The surface our binder covers is built mostly from helices, with nonpolar side chains lying among arginines and other polar groups, and a short stretch of loop alongside. It belongs to a MarR family transcriptional regulator, and the binder is a nanobody of 117 residues.

Here is the target: MSTTGATGRPSGSTAEQQTGRAPDERPVGYWLKLVDRLIDQSFDDVFHRTGLTRRHWQVLNMIRDGVGDATTVDSVLSPFTAVGGSGPAGQAAGVSAEIADLQARGWVTQVGARWEVTVAGQHAYHDLLDAVSVSREQLAEGISREQYEQTIATLEQMARNLGWSPGR

And here is the starting nanobody: QLQLVESGGGLVQAGGSMRLSCAASGQTFFDAIGWHRQAPGKQRELVAKIEGGSTNYDDSVKGRFTISRDNTKNTVYLQMNSLKVEDTAVYYCAAKDGLFPIFSSYWGQGTQVTVSS

Predicted starting complex, target first:
């Protein structure tokens, strides 16, 4: 860290010597962006050969959880959805391509107005989960339950302060 | 990987009590853990959950059901009192893992609860 605070407004050029604070004083926004990108990279490493993405995994989990209506799936993912629309309109149908791909693989099927995971989809899910678990263990190394719970509570409060609510 | 195993279900008379257990293994922690249920012909619905140290209950069970956690056994309980025939369902333990994408979730195989009149 620079010692600019002690020298008042016209801080000199003595900031070149670090005394144990820099470069680790990055703001929370930096860490959020970095961790999210590293998580994406971890998914790419796991799923590279299959053509799956983080979004495919998210959609598959939601259908497996019993959230089978595509409109509801889009609603839950909306804070994180890049515009995945087709054609000039670009719209909330951003997960339609992921669902279509999962259906083409035989992993999900439509029953009435809802999507459900097939037997083949359940088997594929478990295989993918085994692979994901390795990266999950690496991510969790050195983090206690208390540290994790505190981090989530803080991030959720920040999101609420910025206008997010549960269900959006 | 995280595994969830439910136990404690069975047959109970209306007005009675029952405690369900969910043993979690394979991971140290998760964002949320709780209970859902599915009655014949109905959609699966949330019953109770623990998220960030806070508890939440469906209105139909509030005051009758209590969710709790035993940190030493990594086990979550659902204490069900004043049971009604309408509480008859398969009860599922479910957890969400927040160290990976928000929508990675885990489900147990379920335990049947039958409330007779």
């Amino acid at each position: 860290m620079s010692t600019t605070g002690a020298t008042g407004r016209p801080s000199g050029s003595t900031a070149e010597q670090q005394t144990g604070r820099a470069p680790d004083e990055r703001p929370v926004g930096y860490w959020l962006k970095l961790v999210d990108r590293l998580i994406d990279q971890s998914f790419d490493d796991v799923f590279h050969r299959t053509g799956l993405t983080r979004r495919h995994w998210q959609v598959l989990n939601m259908i497996r959880d019993g959230v089978g209506d595509a409109t509801t799936v889009d609603s839950v993912l909306s804070p994180f959805t890049a515009v995945g629309g087709s054609g000039p309109a670009g719209q909330a149908a951003g997960v339609s391509a992921e669902i279509a791909d999962l259906q083409a693989r035989g992993w999900v099927t439509q029953v009435g107005a809802r999507w459900e995971v097939t037997v083949a989809g359940q088997h594929a899910y478990h295989d993918l989960l085994d692979a994901v678990s390795v990266s999950r263990e690496q991510l969790a190394e050195g983090i206690s339950r208390e540290q994790y719970e505190q981090t989530i509570a803080t991030l959720e409060q920040m999101a609420r302060n910025l206008g997010w609510s549960p269900g959006r | 990987q995280l595994q969830l195993v439910e136990s404690g279900g069975g047959l109970v008379q209306a007005g009675g009590s029952m405690r369900l257990s969910c043993a979690a293994s394979g991971q140290t922690f998760f964002d949320a853990i709780g209970w859902h249920r599915q009655a014949p012909g109905k959609q699966r619905e949330l019953v109770a959950k623990i998220e960030g140290g806070s508890t939440n209950y469906d209105d139909s069970v509030k005051g009758r059901f209590t969710i709790s956690r035993d940190n030493t056994k990594n086990t979550v309980y659902l204490q069900m009192n004043s049971l009604k025939v309408e509480d008859t369902a398969v009860y599922y333990c479910a957890a969400k893992d927040g160290l990976f994408p928000i929508f990675s979730s885990y489900w147990g195989q379920g335990t049947q609860v039958t409330v007779s009149s």

All the structures and binding changes that follow are computed predictions, not experimental observations. Residues are numbered sequentially along each chain, without an antibody numbering scheme. Every replacement is in the binder, and each design is made from and compared with the best so far, which we call the baseline.

We begin with Asp97 to Leu, in CDR3, and would expect this variant to bind more tightly than the starting nanobody. Aspartate forms a salt bridge with the target's Arg136, whereas leucine only rests against it. The binder shifts, however, and its Asp31 takes over the salt bridge, which may explain why the charge can be spared. This design becomes the baseline.

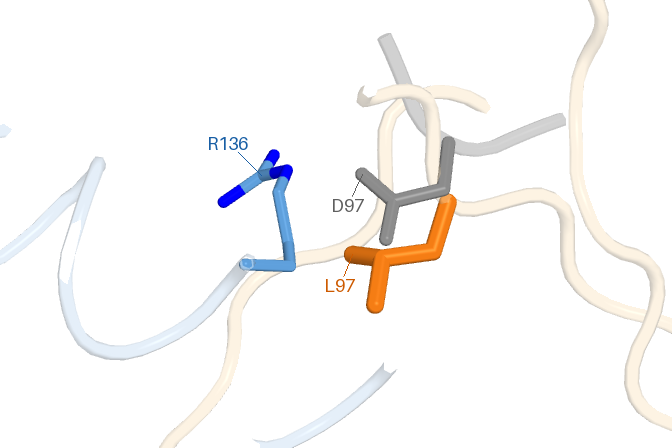
Asp97 to Leu, with the old side chain in gray, the new one in orange and the target's Arg136 in blue. In every panel, a dashed line is a polar contact in that particular model; some don't hold up in repeat predictions, and the text doesn't count them.

Next come Leu99 to Phe and Ser105 to Thr, together a large predicted improvement on the baseline. The phenyl ring leaves the target's Phe43 but adds Ser42, Val132 and Leu139. Threonine keeps a backbone hydrogen bond to the target's Arg64 and loses the bond to Asp65. Fuller nonpolar packing is a plausible cause, though we cannot divide the credit. Both replacements carry forward.

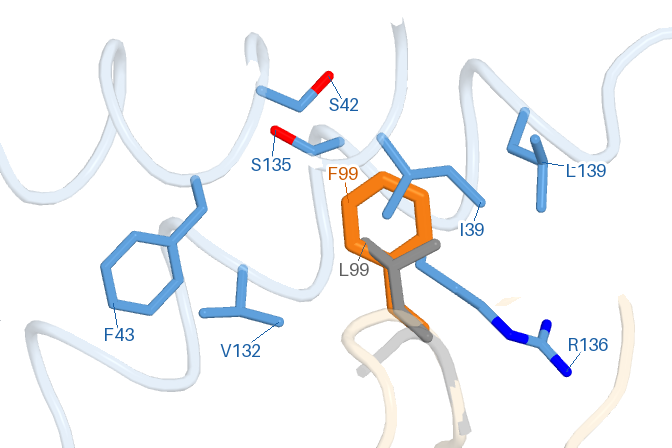
Leu99 to Phe, among target residues including Ile39, Val132, Arg136 and Leu139.

For Leu97 to Asp, predicted affinity is severely compromised. The salt bridge to the target's Arg136 returns, but position 97 loses touch with Ser133, and as the pose shifts, the binder's Leu2 and Gln27 also let go of that serine. The charge pair apparently cannot repay those losses in this setting. The baseline keeps leucine.

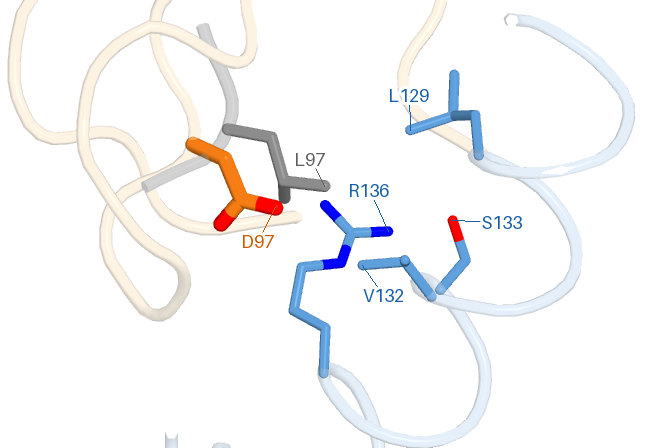
Leu97 to Asp, with the target's Leu129, Val132, Ser133 and Arg136.

With Ser104 to Val, the modelled interaction loses a great deal of strength against the baseline. Serine hydrogen bonds to the target's Asn61, which valine's side chain cannot do. No reliable bound structure emerges for this variant, so that explanation stays tentative. The baseline stands.

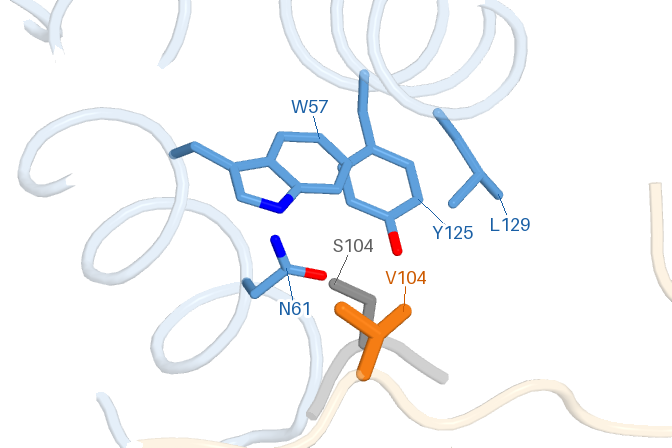
Ser104 to Val, with the target's Trp57, Asn61, Tyr125 and Leu129.

Once we combine Thr28 to Glu, Leu97 to Asp, Ile102 to Thr and Ser104 to Val, the predicted interaction is strengthened. The binder moves again. Position 28 trades hydrogen bonds with the target's Glu137 for a backbone bond to Arg145, and Asp97 pairs with the target's Arg136. Thr102 adds the target's Trp57 to its contact with Gln58, while Val104 leaves the target's Asn61 for nonpolar Leu129.

Notice that two of these replacements were very costly alone. Their value seems to depend on their neighbours and on the pose. All four enter the baseline.

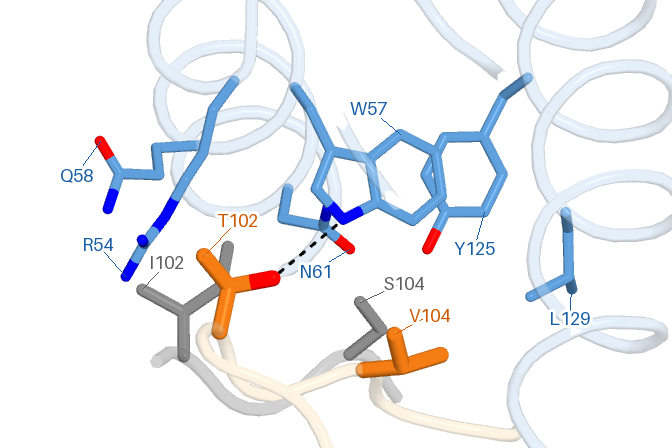
Ile102 to Thr and Ser104 to Val, near target residues including Trp57, Gln58, Asn61 and Leu129.

Now take Pro101 to Gly, which is computed to outperform the baseline. Proline lies against the target's Phe43 and Arg54. Glycine gives up that packing, but keeps the backbone hydrogen bond to Arg54 and adds one to Gln58. Next door, the binder's Phe100 gains the target's Ile39 and Ser42. A more flexible backbone probably lets the loop settle, and we carry glycine forward.

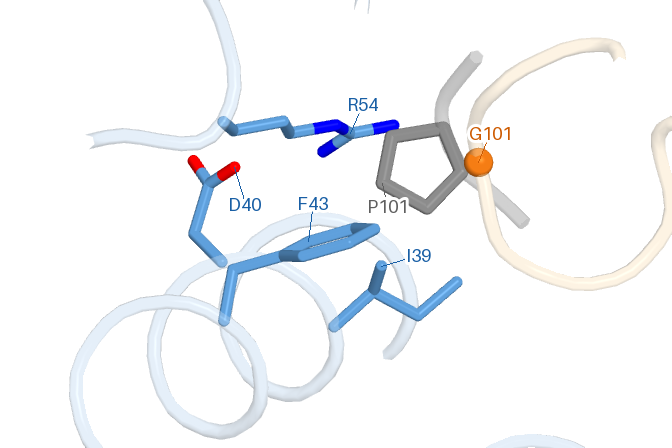
Pro101 to Gly, beside the target's Ile39, Asp40, Phe43 and Arg54.

With Gln27 to Phe, Glu28 to Thr, Phe99 to Leu and Thr102 to Leu, we would expect weaker binding than the baseline. There are gains on the target: position 27 reaches Glu137, position 28 bonds to Arg145, and position 102 exchanges Asn61 for Phe43 and Arg54. But the smaller Leu99 misses the target's Ile143, and Phe100 loses the target's Leu139. Those nonpolar losses may outweigh the gains. We keep none of these replacements.

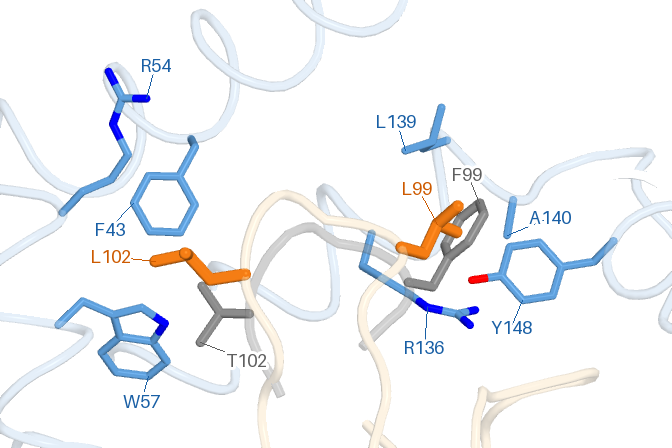
Phe99 to Leu and Thr102 to Leu, with target residues including Phe43, Trp57, Leu139 and Tyr148.

A related design has Glu28 to Thr, Phe99 to Leu, Thr102 to Leu and Val104 to Thr, and it is a large predicted regression from the baseline. Thr28 bonds to the target's Arg145, Leu99 loses the target's Arg136 and Ile143, and Leu102 moves off to the target's Phe80. Where valine nestled against the target's Trp57 and Leu129, Thr104 offers only a hydrogen bond to Trp57. Poorer packing at several positions is the likely cost, and the baseline is unchanged.

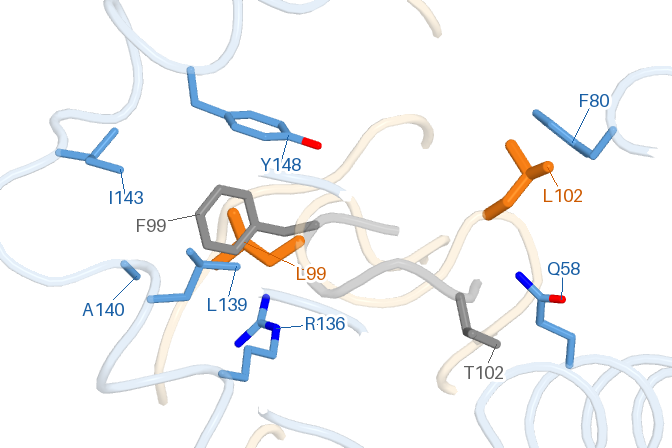
Phe99 to Leu and Thr102 to Leu, with target residues including Gln58, Phe80, Leu139 and Tyr148.

For Asp31 to Ile, in CDR1, computed affinity is compromised. Aspartate both touches and hydrogen bonds to the target's Tyr148, while isoleucine finds no lasting partner. This spot seems to want a hydrogen bond acceptor, so aspartate stays.

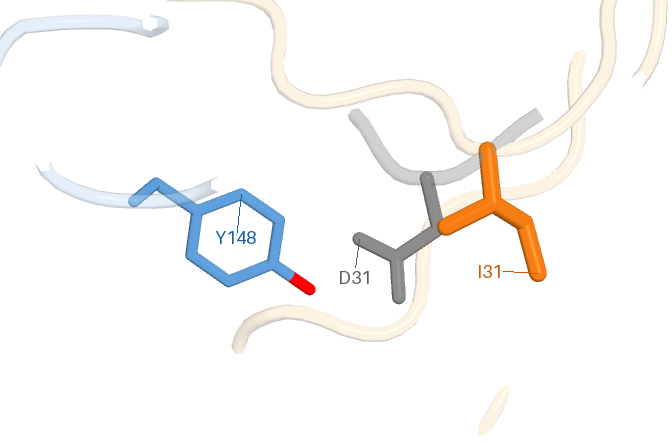
Asp31 to Ile, beside the target's Tyr148.

With Glu28 to Ala, the modelled interaction keeps roughly the strength of the baseline. Glutamate only grazes the target's Ile143, Ser144 and Arg145, and alanine just brushes Arg145. Neither side chain appears to contribute much, and the baseline retains glutamate.

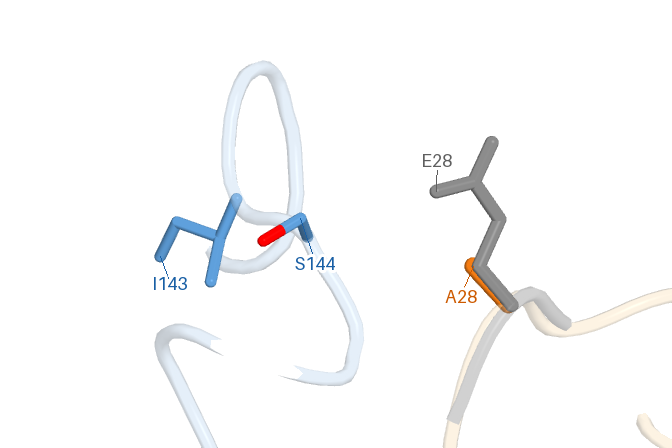
Glu28 to Ala, near the target's Ile143 and Ser144.

Once we change Gly101 to Tyr, the predicted interaction is undermined. Tyrosine hydrogen bonds to the target's Asp36 and Asp40 and leans on Ile39 and Arg54. Yet the backbone bond to Arg54 goes, and the binder's Phe99 comes away from the target's Ala140 and Ile143. The bulky ring seems to buy its contacts at the expense of more useful ones. Glycine remains.

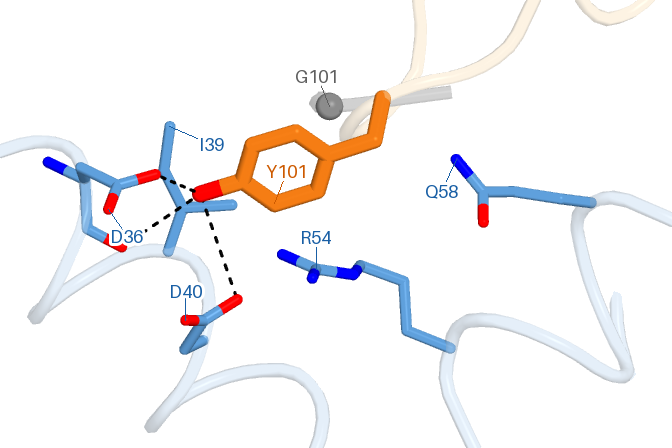
Gly101 to Tyr, with the target's Asp36, Ile39, Asp40, Arg54 and Gln58.

Consider Phe99 to Trp, which is computed to underperform the baseline. Tryptophan keeps the target's Arg136 and Leu139 and adds Ser135, but no longer reaches Ala140, Ile143 or Tyr148. The binder's Gly101 and Thr102 lose contacts too, suggesting that the larger ring unsettles the loop here. We stay with phenylalanine.

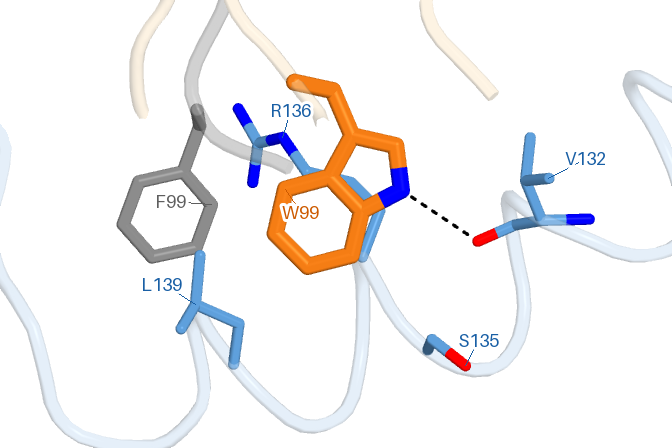
Phe99 to Trp, with the old binder laid onto the new pose, near the target's Val132, Ser135, Arg136 and Leu139.

Combining Phe29 to Tyr, Phe99 to Tyr, Thr105 to Asn and Tyr106 to Ala, we would expect far weaker binding than the baseline. Tyr29 keeps most of the old contacts, but Tyr99 moves toward the target's Ile39 and Phe43 and bonds to Ser135, while Phe100 loses the target's Ile39 and Ser42. Asn105 drops the hydrogen bonds to the target's Arg64 and Asp65, and Ala106 loses what was only a glancing touch. Competition between the rings and the missing bonds could both matter. Nothing carries forward.

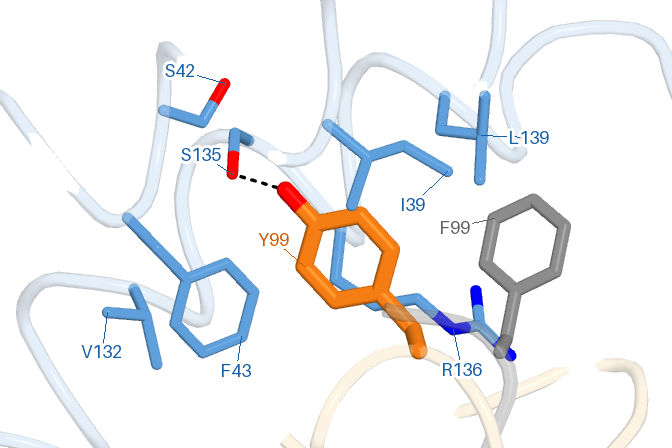
Phe99 to Tyr, among target residues including Ile39, Phe43, Ser135 and Leu139.

With Gly98 to Trp, we have a large predicted regression from the baseline. Both residues merely skim the target's Tyr148, so their own contacts do not explain it. Nearby contacts rearrange, with the binder's Phe99 losing the target's Ala140, and the loop may need glycine's small size or flexibility. The baseline holds.

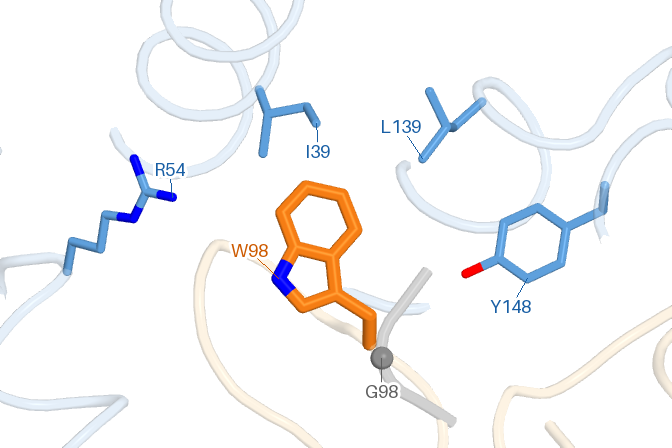
Gly98 to Trp, with the target's Ile39, Arg54, Leu139 and Tyr148.

For Glu28 to Trp, Phe99 to Trp, Phe103 to Ser and Val104 to Ile together, predicted affinity is badly compromised. Here Trp99 and Ile104 keep their predecessors' partners, Trp28 gains a backbone bond to the target's Arg145, and position 103 stays marginal. These contacts explain little. The damage may lie in CDR1, where Gln27 loses its packing and Phe29 its backbone bond with the target's Arg136. This design is set aside.

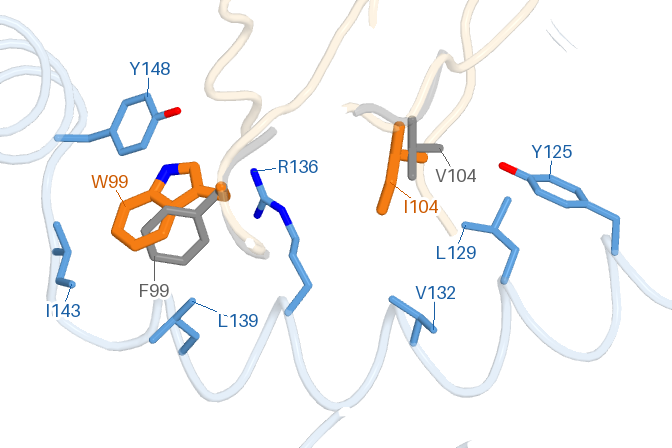
Phe99 to Trp and Val104 to Ile, with target residues including Leu129, Arg136, Ile143 and Tyr148.

The best design overall is therefore the baseline reached with Pro101 to Gly, which is predicted to bind far better than the start. It also carries Thr28 to Glu, Leu99 to Phe, Ile102 to Thr, Ser104 to Val and Ser105 to Thr.

Here is its sequence: QLQLVESGGGLVQAGGSMRLSCAASGQEFFDAIGWHRQAPGKQRELVAKIEGGSTNYDDSVKGRFTISRDNTKNTVYLQMNSLKVEDTAVYYCAAKDGFFGTFVTYWGQGTQVTVSS

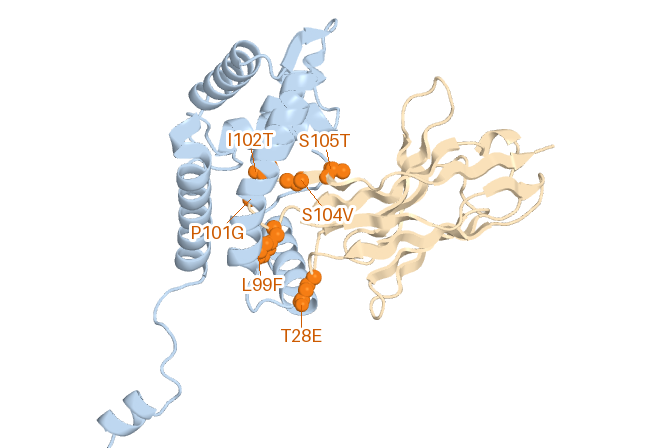
The whole final complex, with the target in pale blue, the binder in pale orange and the side chains that differ from the start as orange spheres.

So what does this target want? The predictions favor phenylalanines at binder positions 29, 99 and 100, covering the target's nonpolar surface from Ile39 and Phe43 across to Ile143 and Tyr148. Around them, they favor polar partners: Asp31 for the target's Tyr148, Thr105 for its Arg64 and Asp65, and, in the final pose, Asp97 for its Arg136. That aspartate is favored in company with compact Thr102 and nonpolar Val104, both beside the target's Trp57.

Position 28 tolerates alanine, while 98 and 101 fare best as glycine among the residues tried. The predictions argue against bulky rings at those glycines, tryptophan at 99 and isoleucine at 31, and they favor judging each replacement by what it does to its neighbours' contacts as well as its own.